The target is the phage gp6-like head-tail connector protein from Rhodobacterales.

Target sequence: MALTLIPPPVSTPVDLAQLRAHLRLEEGDDTEYLQHCLDVAIAQFDGDDGELGRALIAQSWRESFPWVPAAGGSVELSLSPVSSVLKVEVFNLAGDWDEVPGSAVELFEVGGRSYVSAAAWPRPGRQRAPLRIEYVAGYGAAASAVPRPIGHAILLFAAHLYKAREPVVFDAKPVEVPLSISRLVANYKTWWR

Starting minibinder sequence: VRLLVDVSYYGDEEDVEDAKRALERLRREYDIPEDWIFVVHLGVDDDDGDPVPRRVFLDSKDPRAERIRERLMELVREALRERRRR

The predicted pose of the binder on its target:
Amino acid sequence: MALTLIPPPVSTPVDLAQLRAHLRLEEGDDTEYLQHCLDVAIAQFDGDDGELGRALIAQSWRESFPWVPAAGGSVELSLSPVSSVLKVEVFNLAGDWDEVPGSAVELFEVGGRSYVSAAAWPRPGRQRAPLRIEYVAGYGAAASAVPRPIGHAILLFAAHLYKAREPVVFDAKPVEVPLSISRLVANYKTWWR
Amino acid sequence: VRLLVDVSYYGDEEDVEDAKRALERLRREYDIPEDWIFVVHLGVDDDDGDPVPRRVFLDSKDPRAERIRERLMELVREALRERRRR
């Protein structure tokens, strides 16, 4: 399955001012590097490449699927929580995207996972990625909507990255998330065995 | 009560209908709350290649929830096998 972000979120779950205050840094000190650490920390927990399977600030994604479900079947969306489904489209024989009407589509949240169901799915006109779904995922538009343990984990990890600074090799070596930080977000991970 | 049949790995329209019949059998055995949602993931048995319920999920704190979830899984398995014997 392939995901594409459309458009970027309008705010961030943790901002630079919060990180500066946590580190007790003056405004203007190390701004570029501090922003880099914050961006890395956010990416660790947010979106398709994040470790939680979640979008944090509300953001729109298009997810492509390698099949179209059988009649009466459902598909699971990769990112949660999902607040709305924007479009469901199936590629037809004419080479165009047919939209499944919104009235024929239902969104369900079960156990922190989101499912899209339809009574009938159009027949696909191609084998490669014949189904795509656009949806809004995230906890809300403002940082205050993001669960505090996740926001705090981002803050701590950004600070950890800043303090672990090495003169020449920081970007050459992935920095592992400390166990104490990983435990803050453990309940928000969406993986199942 | 709702039934979501996730066909990520396996399942056709007849398998979805078998799962629906299994839910109707379950409702004759238990008084199922209207707000429950079951998710059934269909798959293929590793040993004989027959369709099986890979997972049944129910997000409920009701103390009966685990027993009822397991019973639905049994009923789905039975319904899938009954159709194949015909």

All structures and outcomes described here are computed predictions, and none has been measured in an experiment.

The first round makes four replacements in the binder: D6H, E13V, R55F and F57W. Asp6, on the first strand, lies near the target's Glu76, and Arg55, on the third, near the target's Arg113, so each faces a like charge. Glu13, on the first helix, rests against target Ala71, and Phe57, on the third strand, covers target Val110 and Gly111. In silico, the combination should lower affinity for the target. The variant has no reliably predicted binding position, and the loss cannot be assigned to any one replacement.

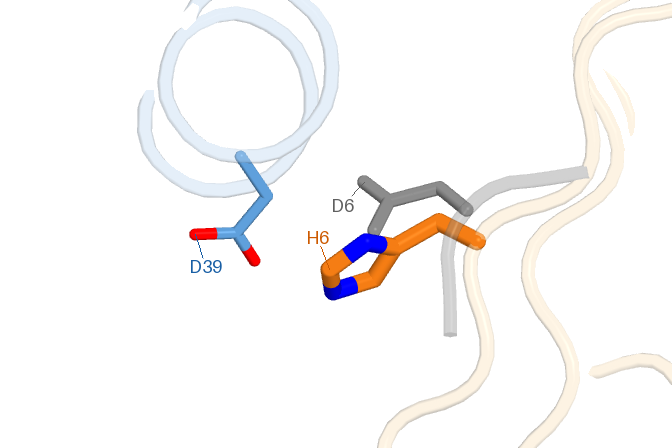
The D6H site near target Asp39, with the old binder overlaid on the new pose, the old side chain in gray, the new one in orange and the target residue in blue. Throughout, dashed lines are the polar contacts of just the one model drawn; the text counts only contacts that most of the models share.

The second round returns to the starting design and makes D6Y alone, removing the acid beside target Glu76. The prediction flags a loss of affinity. No dependable arrangement of the two proteins emerges. Relieving the like-charge pairing is apparently not sufficient, and the aromatic ring may be too bulky for this site.

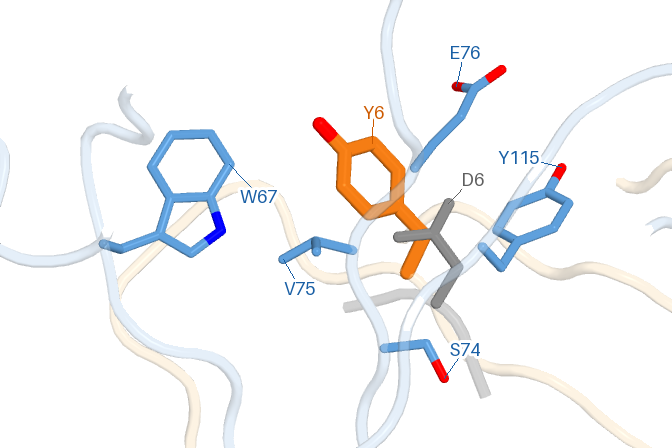
D6Y with target Trp67, Ser74, Val75, Glu76 and Tyr115.

In the third round, R2F replaces a first-strand arginine that forms a salt bridge with target Glu106 and lies against target Phe108. The computed effect is unfavorable for binding, and the binder can no longer be placed with confidence. Phenylalanine could in principle stack on the target's ring, but it cannot pair with a carboxylate, which suggests that the salt bridge matters.

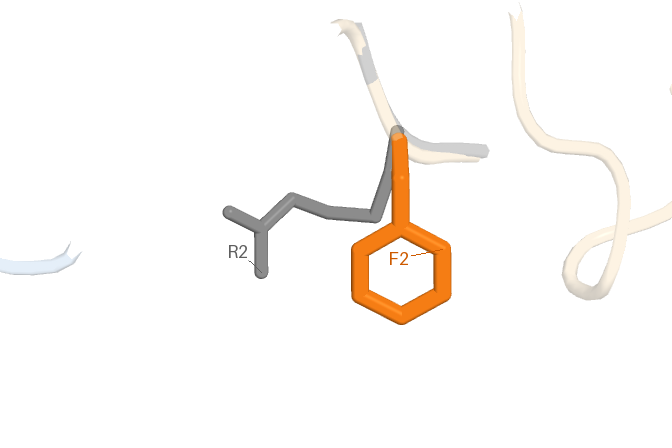
R2F, with the old binder overlaid on the new pose and no target residue near enough to draw.

The fourth round combines V5A, D6S, I37V and R55E. The backbone of binder Val5 hydrogen-bonds to that of target Ser74, Ile37 on the binder's second strand touches target Val110, and binder Asp6 and Arg55 still face like charges. When introduced together, these replacements are predicted to impair binding. The modelled complex is too uncertain to show which is responsible, and the starting sequence remains the working design.

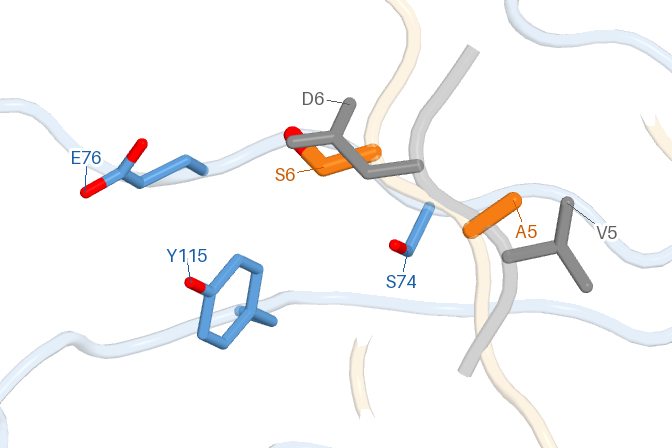
D6S and V5A with target Ser74, Glu76 and Tyr115.

The fifth round tries D6L, again replacing the aspartate next to target Glu76. In silico, this should raise affinity greatly, and the variant becomes the working design. Leu6 nestles against target Ser74, Val75 and Tyr115, although binder Val7 loses its contact with target Pro69. The likely reason for the gain is that leucine both removes a repulsion and fills a partly hydrophobic site. Since tyrosine also removes the charge yet fares worse than aspartate, size and shape seem to count as well.

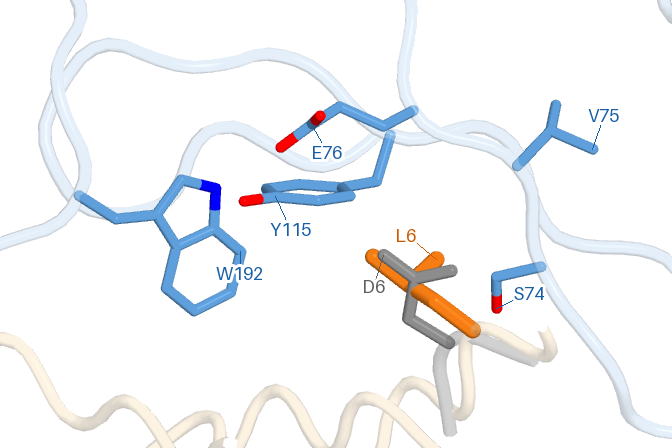
D6L with target Ser74, Val75, Glu76, Tyr115 and Trp192.

The sixth round makes R55W. In the working design, Arg55 now lies against target Trp192. The prediction flags a large loss of affinity, with no well-defined docking for the variant. Arginine can interact favorably with an indole ring through its flat, charged end, and a rigid, neutral tryptophan may be unable to reproduce that fit.

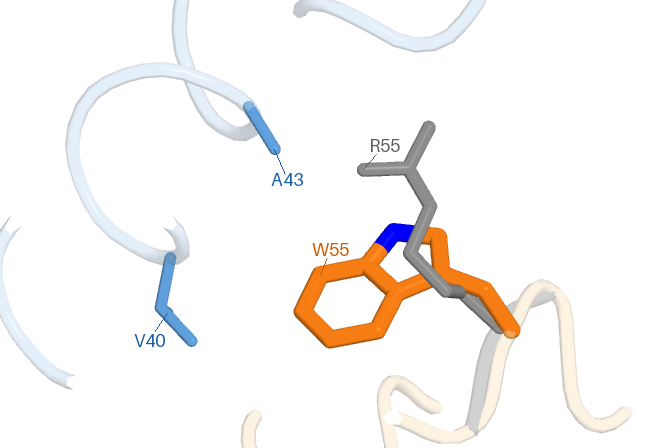
R55W with target Val40 and Ala43, the old binder overlaid on the new pose.

In the seventh round, Y10R changes a binder loop residue that only grazes target Trp67. The computed effect is strongly unfavorable for binding, and the binder's position becomes uncertain. So slight an original contact does not explain so large a loss.

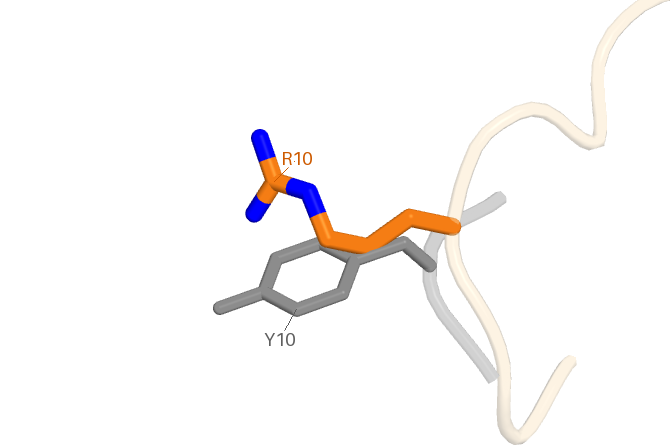
Y10R, with the old binder overlaid on the new pose and no target residue within drawing range.

The eighth round brings L4M, D12N, R55H and F57Y. Leu4, on the binder's first strand, sits against target Phe108 and Tyr115, and its loop residue Asp12 brushes target Ala70. Binder Arg55 and Phe57 both meet target Trp192, with Phe57 also covering target Val110 and Gly111. When introduced into this binder, the set is expected to impair binding severely. No trustworthy complex results. Several packing contacts may be disturbed at once, but their contributions cannot be separated.

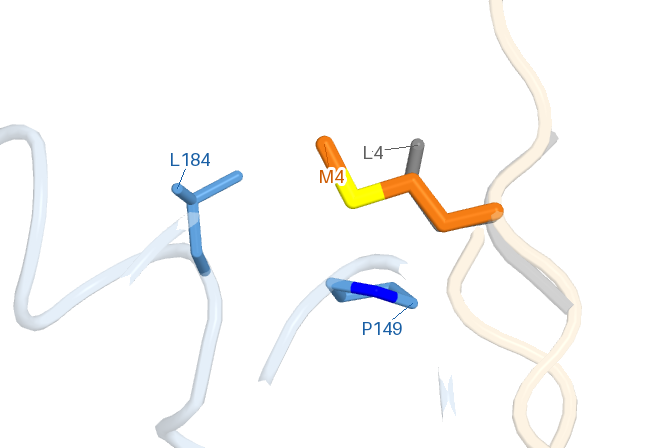
L4M with target Pro149 and Leu184, the old binder overlaid on the new pose.

The ninth round makes D59E, lengthening a binder loop residue that touches target Gly111 and hydrogen-bonds to its backbone. In silico, this should leave affinity about the same. Glu59 keeps both interactions, so either acid appears able to reach. Binder His41 also gains a contact with target Trp192, without evident benefit, and the replacement is not kept.

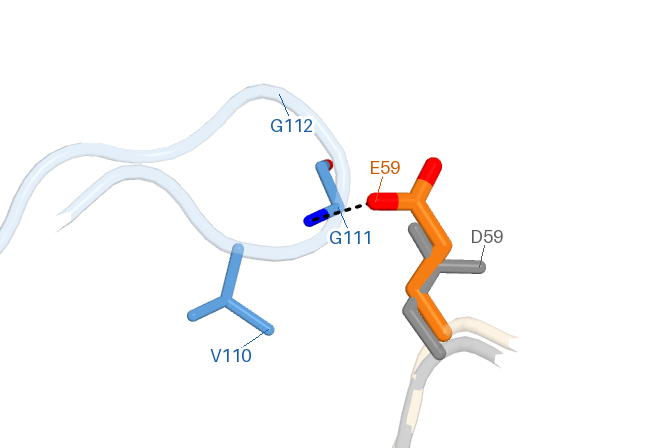
D59E with target Val110, Gly111 and Gly112.

The tenth round joins D59E to Y10P, V44L and F57L. Beforehand, binder Tyr10 skims target Trp67, and Val44, on the binder's second strand, has no lasting contact with the target. Binder Phe57 meets target Val110, Gly111 and Trp192, while binder Asp59 bonds to that same glycine. The prediction flags a gain in affinity, and all four replacements enter the working design. Pro10 and Leu44 make no stable target contact, Leu57 retains only Trp192, and Glu59 keeps the hydrogen bond. Elsewhere, binder Asp12 gains a hydrogen bond to the backbone of target Ala70. Proline may stiffen the loop in a helpful shape, but no single replacement can be credited, and D59E alone makes little difference.

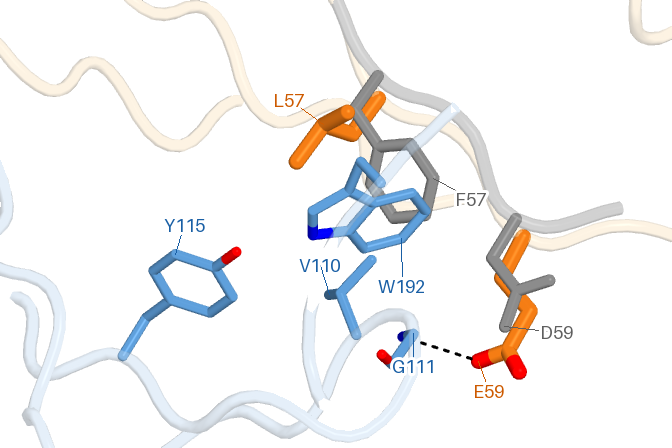
F57L and D59E with target Val110, Gly111, Tyr115 and Trp192.

The eleventh round comprises R2M, D12E, I37M and H41R. Binder Arg2 engages target Glu106 and Phe108, and binder Asp12 holds target Ala70. On the binder's second strand, Ile37 contacts target Val110 and His41 just reaches target Glu76. The computed effect is strongly unfavorable for binding, and no convincing binding mode is found. Loss of the Arg2 salt bridge would agree with the result for R2F, although the other replacements may contribute as much.

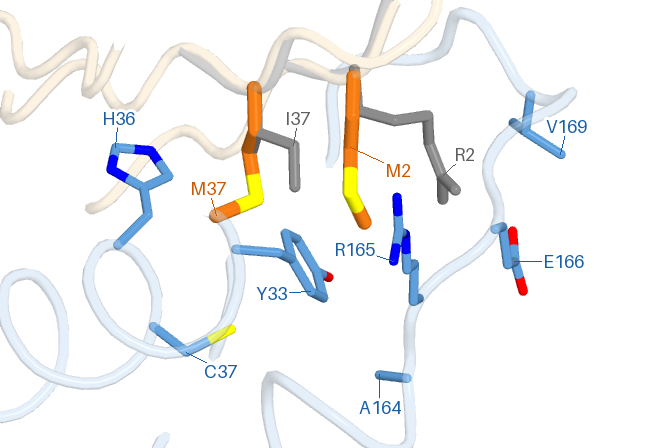
R2M and I37M, with the old binder overlaid on the new pose, near target residues including Tyr33, His36, Arg165 and Glu166.

The twelfth round makes I37V alone, trimming a side chain that rests on target Val110. When introduced into this binder, it is predicted to have essentially no effect on binding. Val37 touches target Phe108 as well as Val110, so either branched hydrophobic residue seems to serve. The working design keeps isoleucine.

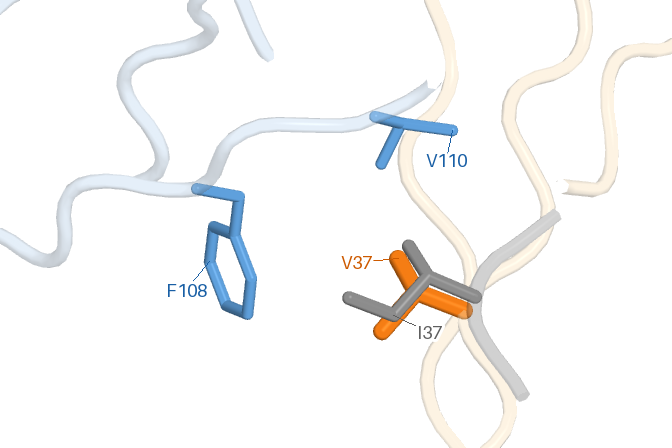
I37V with target Phe108 and Val110.

In the thirteenth round, R28A shortens a residue on the binder's first helix that has no persistent contact with the target. In silico, affinity should be little altered. Ala28 is likewise uninvolved in the interface, which probably explains the indifference, and the replacement is not carried forward.

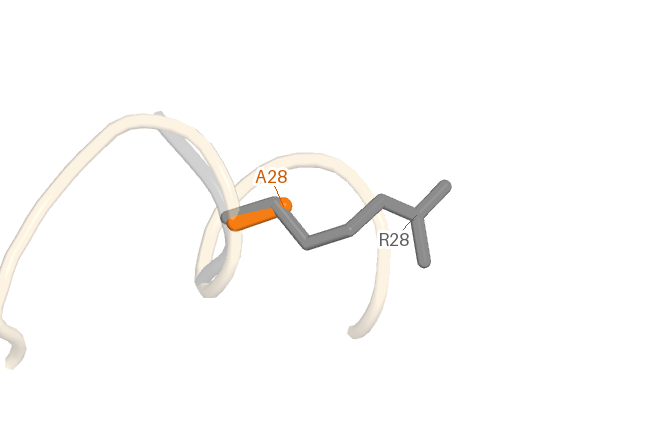
R28A, with no target residue close enough to be shown.

The fourteenth round makes V7W on the first strand, where Val7 has a backbone hydrogen bond with target Trp67. The prediction flags an affinity gain, and the working design takes up the replacement. Trp7 spreads over target Pro69, Ala70 and Gly73. Binder Glu13 picks up a contact with target Ala71, while binder Asp12 loses its hydrogen bond to target Ala70. The small residues of this target loop plausibly leave room for a broad ring, whose packing outweighs the lost bond.

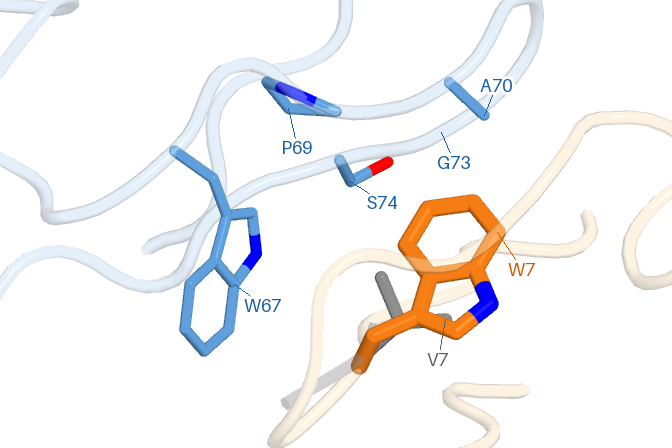
V7W with target Trp67, Pro69, Ala70, Gly73 and Ser74.

The fifteenth round combines L6N, Y9F, D35E and E59D. Binder Leu6 now contacts target Ser74, Val75, Glu76 and Tyr115. In the binder's loops, Tyr9 lightly touches target Trp67, Asp35 has no consistent target partner, and Glu59 bonds to target Gly111. The computed effect is roughly neutral for binding, and the set is not adopted. Asn6 stays against target Tyr115 and hydrogen-bonds to the backbone of target Ser74. Phe9 and Glu35 behave like their predecessors, while Asp59 keeps the bond and touches target Val110. Binder Val5, Ile37 and Arg55 also gain interactions with target Ser74, Phe108 and Arg193, respectively. Asparagine is uncharged and close to leucine in size, so hydrogen bonding may make up for reduced packing, though the accompanying replacements could mask a cost.

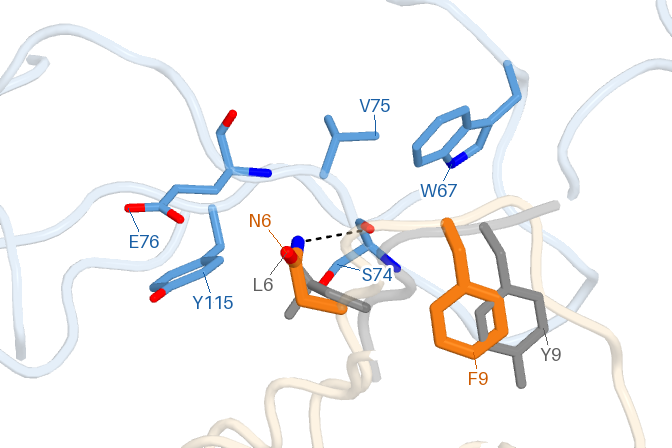
L6N and Y9F with target Trp67, Ser74, Val75, Glu76 and Tyr115.

The best design overall is that of the fourteenth round, carrying D6L, V7W, Y10P, V44L, F57L and D59E. It is predicted to bind far better than the starting design, and its interface is modelled with confidence.

Final sequence: VRLLVLWSYPGDEEDVEDAKRALERLRREYDIPEDWIFVVHLGLDDDDGDPVPRRVLLESKDPRAERIRERLMELVREALRERRRR

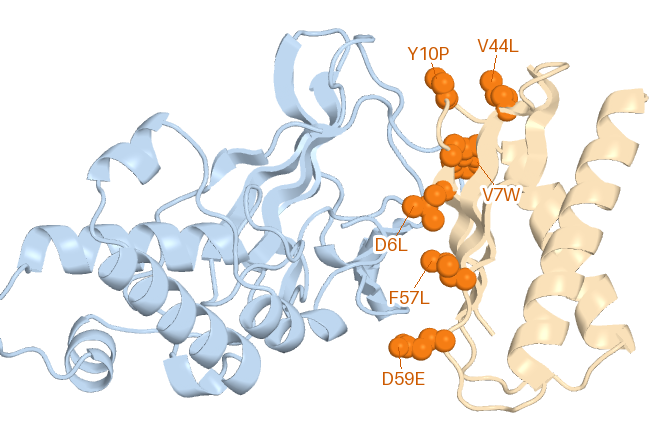
The whole final complex, with the target in pale blue, the binder in pale orange and the side chains that differ from the start as orange spheres.

The predictions favor a binder whose first strand carries much of the interface. Its Arg2 pairs with target Glu106, its Leu4 covers target Phe108 and Tyr115, and its Val5 bonds backbone to backbone with target Ser74. Position 6 does best with a medium-sized, uncharged side chain beside target Glu76: leucine gives the largest predicted gain, and asparagine is tolerated in combination. Position 7 benefits from tryptophan against the target loop from Pro69 to Gly73, which the binder's helix also touches through Glu13 and Val16.

Around this strand, the favored design places branched hydrophobic residues at binder positions 37 and 39 against target Val110, arginine at 55 against target Trp191 and Trp192, and proline at 10 against target Trp67. Either acid serves at 59 to bond with the backbone of target Gly111. The predictions argue against aspartate or tyrosine at binder position 6, arginine at 10, and exchanging Arg2 or Arg55 for an aromatic residue. Indeed, every variant lacking either of those arginines is expected to bind less well, although most carry other replacements too.